# Antibody Fv variants against an MpsC domain protein

The target is the Na+-translocating membrane potential-generating system MpsC domain-containing protein from Bacillota.

Target sequence: MKHPGQMVSAEQLIERQIARLIKENIGKGPVSTEVKITEDLVVCCFEGYLTKAEELIIGSGYSEKIIEYRSRYVTQCISEIETILKEILNRKIKSFFPSWIPEKNLACWTIFLD

Starting Fv, with heavy (HC) and light (LC) chains each numbered sequentially: VH: QVQLQESGPGLVKPSETLSLTCTVSGFTDNDYAIHWVRQAPGKGLEWLGVINLEGWTEYNTPFTSRLTISVDTSKNQFSLKLSSVTAADTAVYYCARTKNMPFDHWGQGTLVTVSS VL: EIVLTQSPDFQSVTPKEKVTITCRASQSVLNLVHWYQQKPDQSPKLLIKHASVLESGIPSRFSGSGSGTDFTLTINSLEAEDAATYYCQQGFWKPMTFGQGTKLEIK

Backbone model:
């Protein structure tokens, strides 16, 4: 069983809080979340975020619709993500770039800090 | 208001197991972790380990073979057991809370003396 | 393991003076340094979080600064009640670690 580590490092705390946010808002969280932090950059990588319904659509060739839907949803969560980063890093978001590869059930968010 | 209180025996014999309890009250949410920190007389603070409400633990490397931290959520109690103690384990033992980094609430501490 | 080295270990100071305590980390810890005050026979008390953010209820004469490896706690116009031991703590690298402490006494 993997250790959630969210209790002892900023990267681990962000991993926990973002995964929780996704689960609360979508109904399913990613299978894994990995966060890397530099001075002005936070990168969040997710595996296994698709719902069962979304997995069926990928098999039917509708990955672009999933990307559009997921990107719109994440845009509505930016203020909640910023609250997490303020609490853990005392930083604000300058810009936010989500990337999705639904065919591989992978996603990566690049977050520039102000 | 969050309050933390350490309890346990003040005297433990060498080679025995030190056993402490941290009782926590005043919680408004269930997303925090409890850390154990100790301080030998006249010395600085030493982090021992952490547990969350799901029971996941992490220990400081020198203590991995001797330290067990556990939680009973039905009683709001967190326990520390340190086996095979020596005089070097004489210290004030604190429990402390964190949610998103730093230790914002500390117990009053309890002195444990290891003496034959 | 990240070593936090505080300076000085001990300082005897006159009330109303400005006091500066430093904390140097062996590797970058970003801004994730926190400062605690510990008076005799008391538990530690959080003063400053994230290098520079004053905890609620802490007097404004306390301030913190720094990023990366070099951090400073400043007490402007020291008061007698500030006689205590001060610790820095980092929470970026596992395991979390404390500095060795700086003891302030009042002349």
């Amino acid at each position: 069983m993997k250790h959630p580590g969210q209790m002892v490092s900023a990267e681990q705390l962000i991993e926990r809080q973002i995964a929780r946010l996704i689960k609360e808002n979508i109904g399913k969280g990613p299978v894994s979340t990995e966060v890397k932090i530099t001075e002005d950059l936070v990168v969040c990588c997710f595996e296994g975020y698709l719902t069962k319904a979304e997995e069926l659509i990928i098999g039917s060739g509708y990955s672009e619709k999933i990307i559009e839907y997921r990107s719109r949803y994440v845009t509505q969560c930016i203020s909640e993500i910023e609250t997490i980063l303020k609490e853990i890093l005392n930083r604000k978001i300058k810009s936010f770039f989500p990337s999705w590869i639904p065919e591989k059930n992978l996603a990566c968010w690049t977050i520039f800090l102000d | 208001q969050v309050q933390l209180q350490e309890s346990g025996p003040g005297l433990v014999k060498p080679s025995e197991t030190l056993s402490l309890t941290c009782t926590v009250s005043g919680f408004t949410d269930n997303d925090y972790a409890i850390h154990w920190v100790r301080q030998a007389p006249g010395k600085g603070l030493e982090w021992l380990g952490v547990i969350n409400l799901e029971g996941w633990t992490e220990y400081n490397t020198p203590f991995t073979s001797r330290l067990t931290i556990s939680v009973d959520t039905s009683k709001n109690q967190f326990s520390l057991k340190l086996s095979s103690v020596t005089a070097a384990d004489t210290a004030v033992y604190y429990c402390a809370r964190t949610k998103n980094m730093p230790f914002d609430h500390w117990g009053q501490g309890t002195l444990v003396t290891v003496s034959s | 393991e990240i070593v936090l080295t505080q300076s000085p270990d001990f300082q005897s100071v006159t009330p109303k003076e400005k006091v500066t305590i430093t904390c140097r980390a062996s590797q970058s810890v970003l801004n994730l340094v926190h400062w605690y005050q510990q008076k005799p026979d008391q538990s530690p008390k959080l003063l400053i979080k994230h290098a520079s953010v004053l905890e609620s209820g802490i007097p404004s004469r306390f301030s913190g600064s720094g990023s990366g490896t070099d951090f400073t706690l400043t007490i402007n116009s020291l008061e007698a009640e500030d006689a205590a031991t001060y610790y820095c703590q980092q929470g970026f690298w596992k395991p979390m670690t404390f500095g060795q402490g700086t003891k302030l006494e009042i002349k």

All structures and outcomes here are computed, so each verdict reflects a modelled interface's score rather than an experiment.

## 1. HC A33F, HC W56E and LC M96L

How does a candidate with A33F in CDR-H1, W56E in CDR-H2 and M96L in CDR-L3 compare with the start?

Prediction: It ranks far better and becomes the reference, the best design so far. HC Ala33 touches only target Met7, whereas Phe33 also reaches Leu13 and Arg16. HC Glu56 gives up the tryptophan's packing against target His3, Pro4 and Gly5, while LC Leu96 keeps the methionine's contact with target Val8. Nearby, LC Lys94 gains a hydrogen bond to the target's Pro4 backbone. No single replacement can be credited.

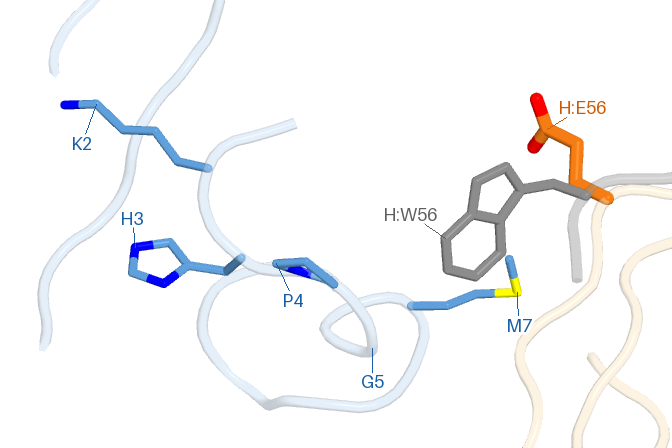
HC W56E, with the old side chain gray, the new one orange, and target residues including His3, Pro4, Gly5 and Met7 blue. In every panel, a dashed line is a polar contact in that particular model; the discussion ignores those that don't recur across predictions.

## 2. LC K94F

What does K94F in CDR-L3 do?

Prediction: It is computed to be highly unfavorable, and the reference stands. Phenylalanine cannot make the lysine side chain's hydrogen bond to the target's Pro4 backbone, and its rigid ring may fit poorly where a flexible chain lay. The candidate has no reliable pose, so the cause is uncertain.

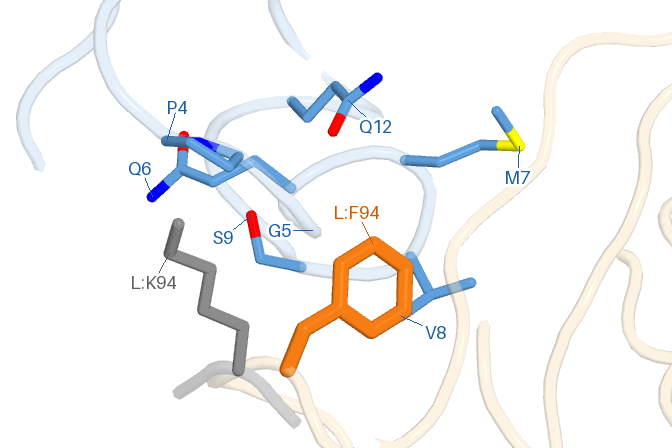
LC K94F laid onto the reference pose, near target Pro4, Val8 and Gln12.

## 3. HC F33S

Does F33S, putting a small polar residue in CDR-H1, matter?

Prediction: Predicted binding is essentially unchanged, and HC Phe33 stays. Serine only grazes target Met7 and loses the ring's contacts with Leu13 and Arg16. The bond from LC Lys94 to target Pro4 also disappears. These contacts appear dispensable, which suggests that the ring alone does not explain the first candidate's gain.

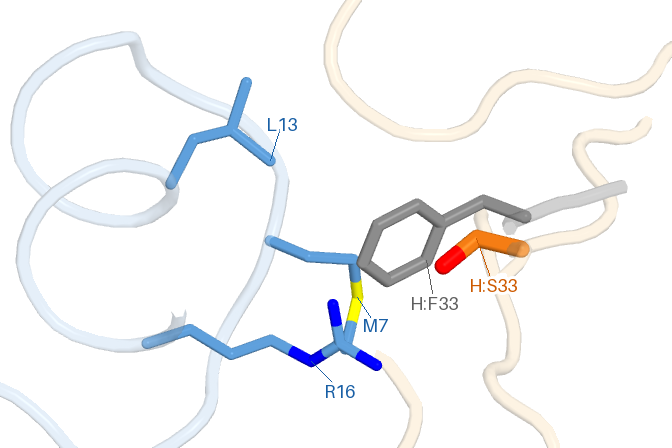
HC F33S beside target Met7, Leu13 and Arg16.

## 4. HC E58Y, HC N100D and LC K94P

What follows from combining E58Y in CDR-H2, N100D in CDR-H3 and K94P in CDR-L3?

Prediction: The candidate is far inferior by the score and is set aside. In the reference, HC Glu58 rests against target Gly5, HC Asn100 hydrogen-bonds to target Gln17 and Glu87, and LC Lys94 bonds to target Pro4. Aspartate might repel Glu87, and proline might distort its loop, but no dependable pose emerges and the effects cannot be separated.

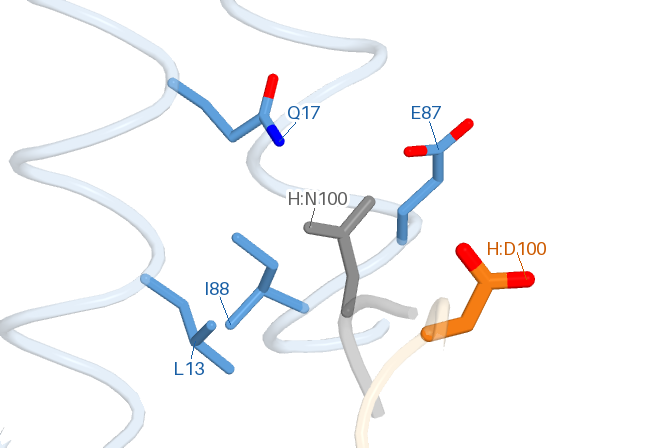
HC N100D laid onto the reference pose, with target Leu13, Gln17, Glu87 and Ile88.

## 5. LC K94V

How does K94V fare in CDR-L3?

Prediction: It ranks far worse, so LC Lys94 remains. The model cannot place this candidate with confidence. Valine cannot reproduce the bond to target Pro4, but candidate 3 loses that bond without penalty. Branching close to the loop's backbone may be the greater problem.

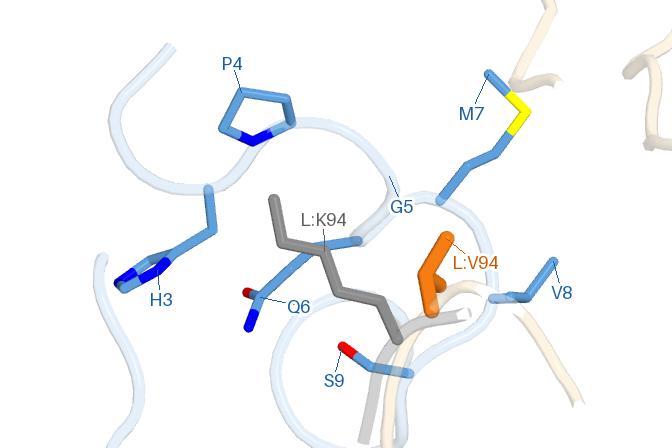
LC K94V superimposed on the reference pose, alongside target residues His3 through Ser9.

## 6. HC E58I

What is the effect of E58I in CDR-H2?

Prediction: It is predicted to destabilize the complex greatly and is not kept. HC Glu58 lies against Gly5 in the target's N-terminal loop, while the isoleucine candidate has no trustworthy pose. That loop's exposed backbone may prefer a polar neighbor able to accept hydrogen bonds.

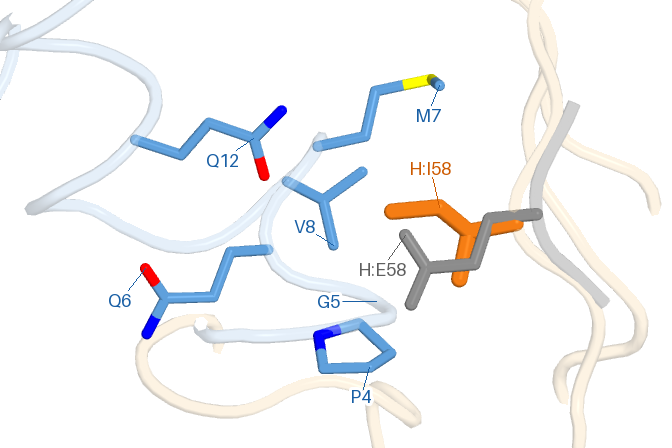
HC E58I laid onto the reference pose, near target Gly5, Gln6, Met7 and Val8.

## 7. HC F33L, HC E58A and LC L32G

How do F33L in CDR-H1, E58A in CDR-H2 and L32G in CDR-L1 perform together?

Prediction: Predicted binding is sharply reduced, and the reference holds. The replacements shrink side chains at separate patches: HC Phe33 on target Met7, Leu13 and Arg16, HC Glu58 on target Gly5, and LC Leu32 on target Leu89. Since HC position 33 tolerates serine, the other two are likelier causes, though the new pose is too uncertain to tell.

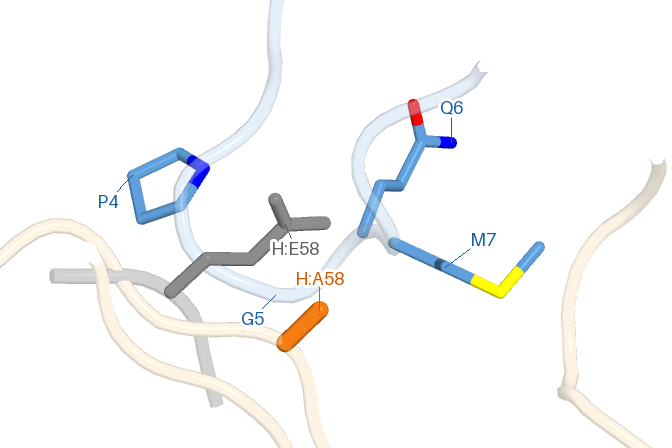
HC E58A with target Pro4, Gly5, Gln6 and Met7.

## 8. HC N100Y

What happens with N100Y in CDR-H3?

Prediction: The candidate is superior by the score and becomes the reference. HC Asn100 hydrogen-bonds to target Gln17 and Glu87 and touches Ile88. Tyrosine packs against all three helical residues and still bonds to Glu87, while HC Met101 gains contact with target Ala10. The ring probably helps by covering more surface without giving up polar bonding.

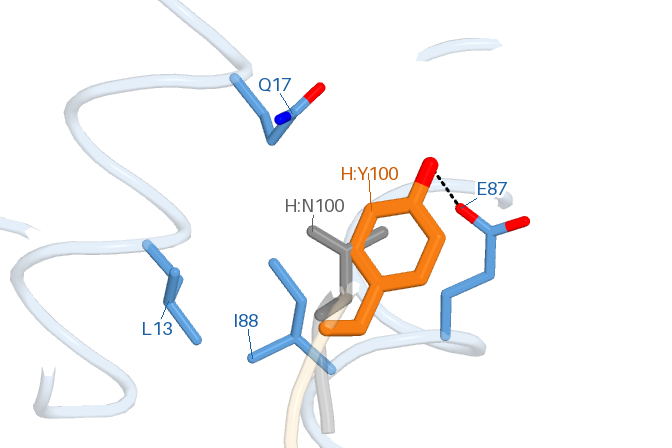
HC N100Y among target Leu13, Gln17, Glu87 and Ile88.

## 9. LC L30I, LC F92Y and LC K94Y

Where does L30I in CDR-L1, together with F92Y and K94Y in CDR-L3, rank?

Prediction: It ranks far worse, and none of these is carried forward. LC Ile30 loosens the leucine's hold on target Ile37 and Thr38. In the reference, LC Phe92 touches target Glu11 and Ile37, and LC Lys94 now touches target Val8. The tyrosines instead form backbone hydrogen bonds with target Ser9 and Met7, respectively.

Meanwhile, HC Phe33 and Val50 lose target Met7, and HC Trp47 loses target Val8. The new LC contacts may draw the target's loop away from the HC.

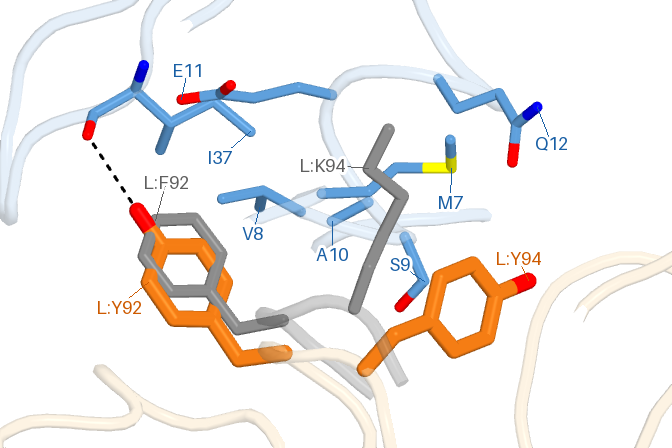
LC F92Y and K94Y with target Met7, Val8, Ser9, Ala10 and Ile37.

## 10. HC E58I

How does E58I in CDR-H2 behave with HC Tyr100 present?

Prediction: It is computed to be strongly unfavorable, so HC Glu58 stays. Glutamate now contacts target Gln6 and Val8. Isoleucine touches these plus Gly5 and Met7, although HC framework residue Trp47 loses target Val8. Broader nonpolar contact seems a poor substitute for the carboxylate.

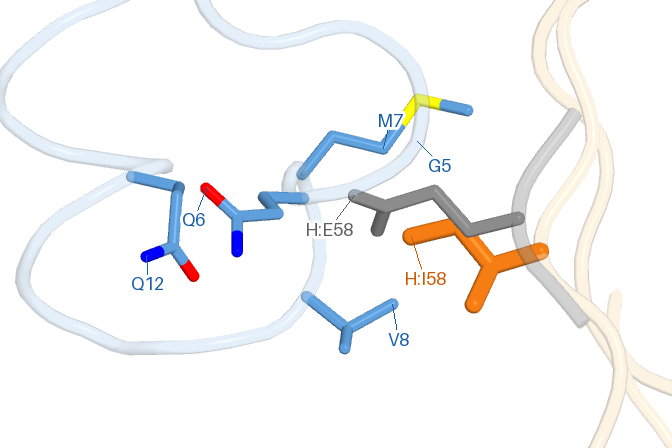
HC E58I beside target Gly5, Gln6, Met7 and Val8.

## 11. LC K94A

What comes of K94A in CDR-L3?

Prediction: Predicted binding is improved, making this the reference. LC Lys94 leans on target Val8, whereas Ala94 hydrogen-bonds through its backbone to target Ser9. Val8 trades its packing with HC Trp47 and Glu58 for HC Phe33 and Val50, and HC Tyr100 reaches target Leu13. A methyl group may let the target's loop settle in a way that an aromatic or branched side chain prevents, with flexible lysine in between.

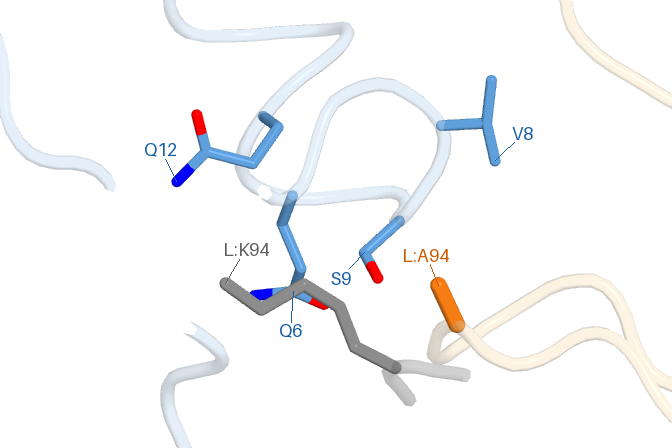
LC K94A with target Gln6, Val8, Ser9 and Gln12.

## 12. HC V50F, LC L32I and LC H50Y

What results from V50F in CDR-H2, L32I in CDR-L1 and H50Y in CDR-L2?

Prediction: The set is predicted to destabilize the complex severely and is dropped. In the reference, HC Val50 meets target Met7 and Val8, LC Leu32 meets target Leu89, and LC His50 hydrogen-bonds to the target's Ile88 backbone. Larger or differently branched side chains could crowd these sites, but without a credible pose or separate tests, none can be singled out.

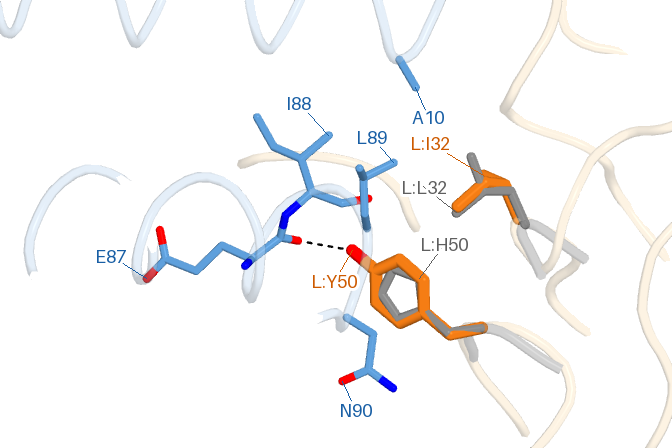
LC H50Y and L32I near target Ile88, Leu89 and Asn90.

## 13. LC F92W

Does F92W in CDR-L3 shift the ranking?

Prediction: The candidate is about level by the score, and LC Phe92 is retained. Both residues make a backbone-to-backbone hydrogen bond with target Ala10. Tryptophan adds packing against target Ala10, Glu11 and Ile37, and the contacts do not explain why this brings no gain.

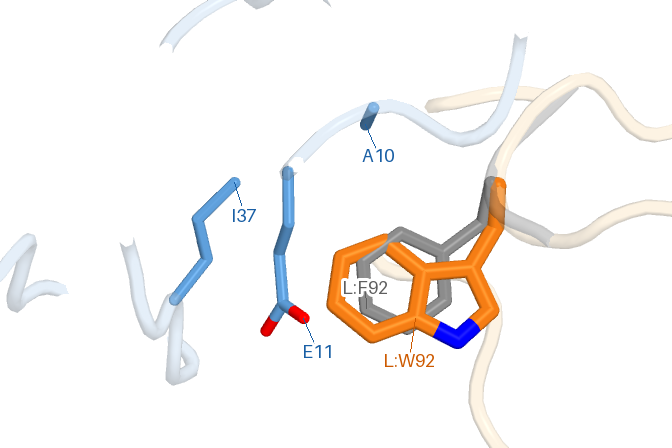
LC F92W beside target Ala10, Glu11 and Ile37.

## 14. LC W93Y

What about W93Y at the neighboring CDR-L3 position?

Prediction: It is computed to be roughly neutral, leaving the reference in place. LC Trp93 rests on target His3, while tyrosine merely brushes target Gln6 and Ser9. The His3 contact seems to contribute little.

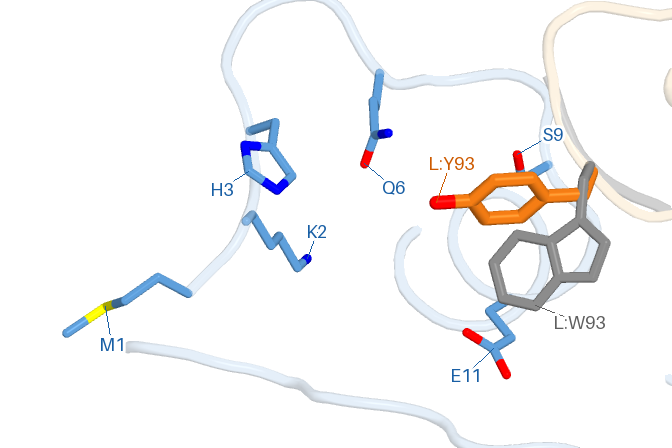
LC W93Y with target His3, Gln6 and Ser9.

## 15. LC W93L

How does W93L, an aliphatic replacement in CDR-L3, compare?

Prediction: It ranks about the same, and LC Trp93 stays. Leucine loses target His3 and makes only glancing contact with Ser9, so this position apparently needs no aromatic ring.

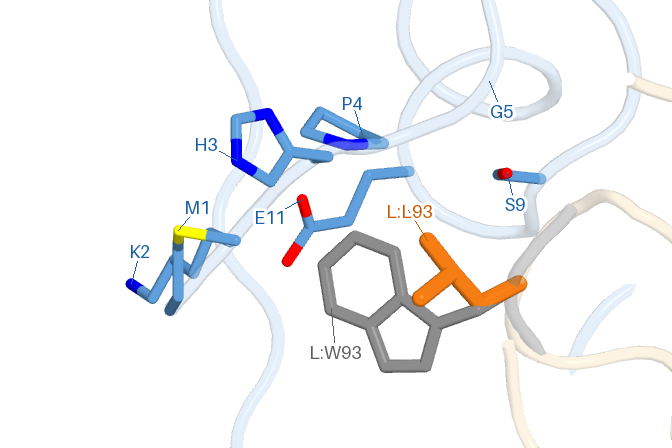
LC W93L near target His3, Ser9 and Glu11.

## The resulting design

Candidate 11 is the overall best: VH: QVQLQESGPGLVKPSETLSLTCTVSGFTDNDYFIHWVRQAPGKGLEWLGVINLEGETEYNTPFTSRLTISVDTSKNQFSLKLSSVTAADTAVYYCARTKYMPFDHWGQGTLVTVSS VL: EIVLTQSPDFQSVTPKEKVTITCRASQSVLNLVHWYQQKPDQSPKLLIKHASVLESGIPSRFSGSGSGTDFTLTINSLEAEDAATYYCQQGFWAPLTFGQGTKLEIK

It carries HC A33F, W56E and N100Y with LC K94A and M96L. It ranks far better than the start, and its interface is modelled with confidence.

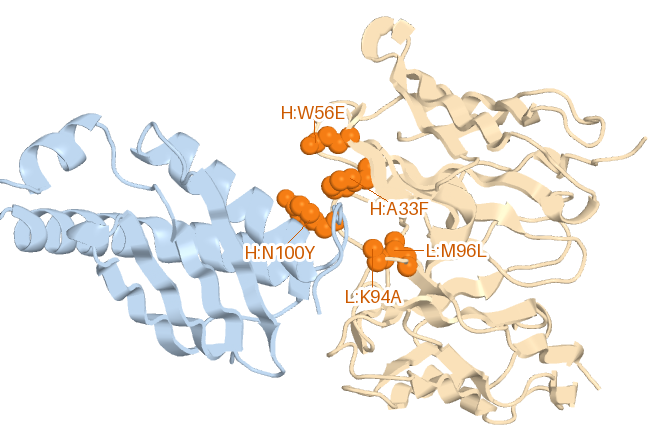
The final complex, with the target pale blue, the binder pale orange and side chains that differ from the start as orange spheres.

## What this target wants

At the target's N-terminal loop, the predictions favor hydrophobic packing around Met7 and Val8, supplied by HC Phe33, HC Val50 and LC Leu96, alongside polar bonding. HC Glu58 hydrogen-bonds to the backbone of both target residues in the final model, which may explain isoleucine's poor showing. At LC position 94, small alanine is the best residue tried.

Against the target's helices, the predictions favor tyrosine at HC position 100, spanning Leu13, Gln17, Glu87 and Ile88. Acidic HC Asp31 and Glu56 form modelled salt bridges with target Arg20 and Arg16, respectively. LC Asn31, Leu32 and His50 hold target Ile88 through Asn90 with hydrogen bonds and packing, though none is tested alone.

The predictions argue against aromatic or branched residues at LC position 94 and against exchanging HC Glu58 for a hydrophobic residue. HC position 33 and LC positions 92 and 93 tolerate the single replacements tried, and extra contact there does not by itself improve predicted binding.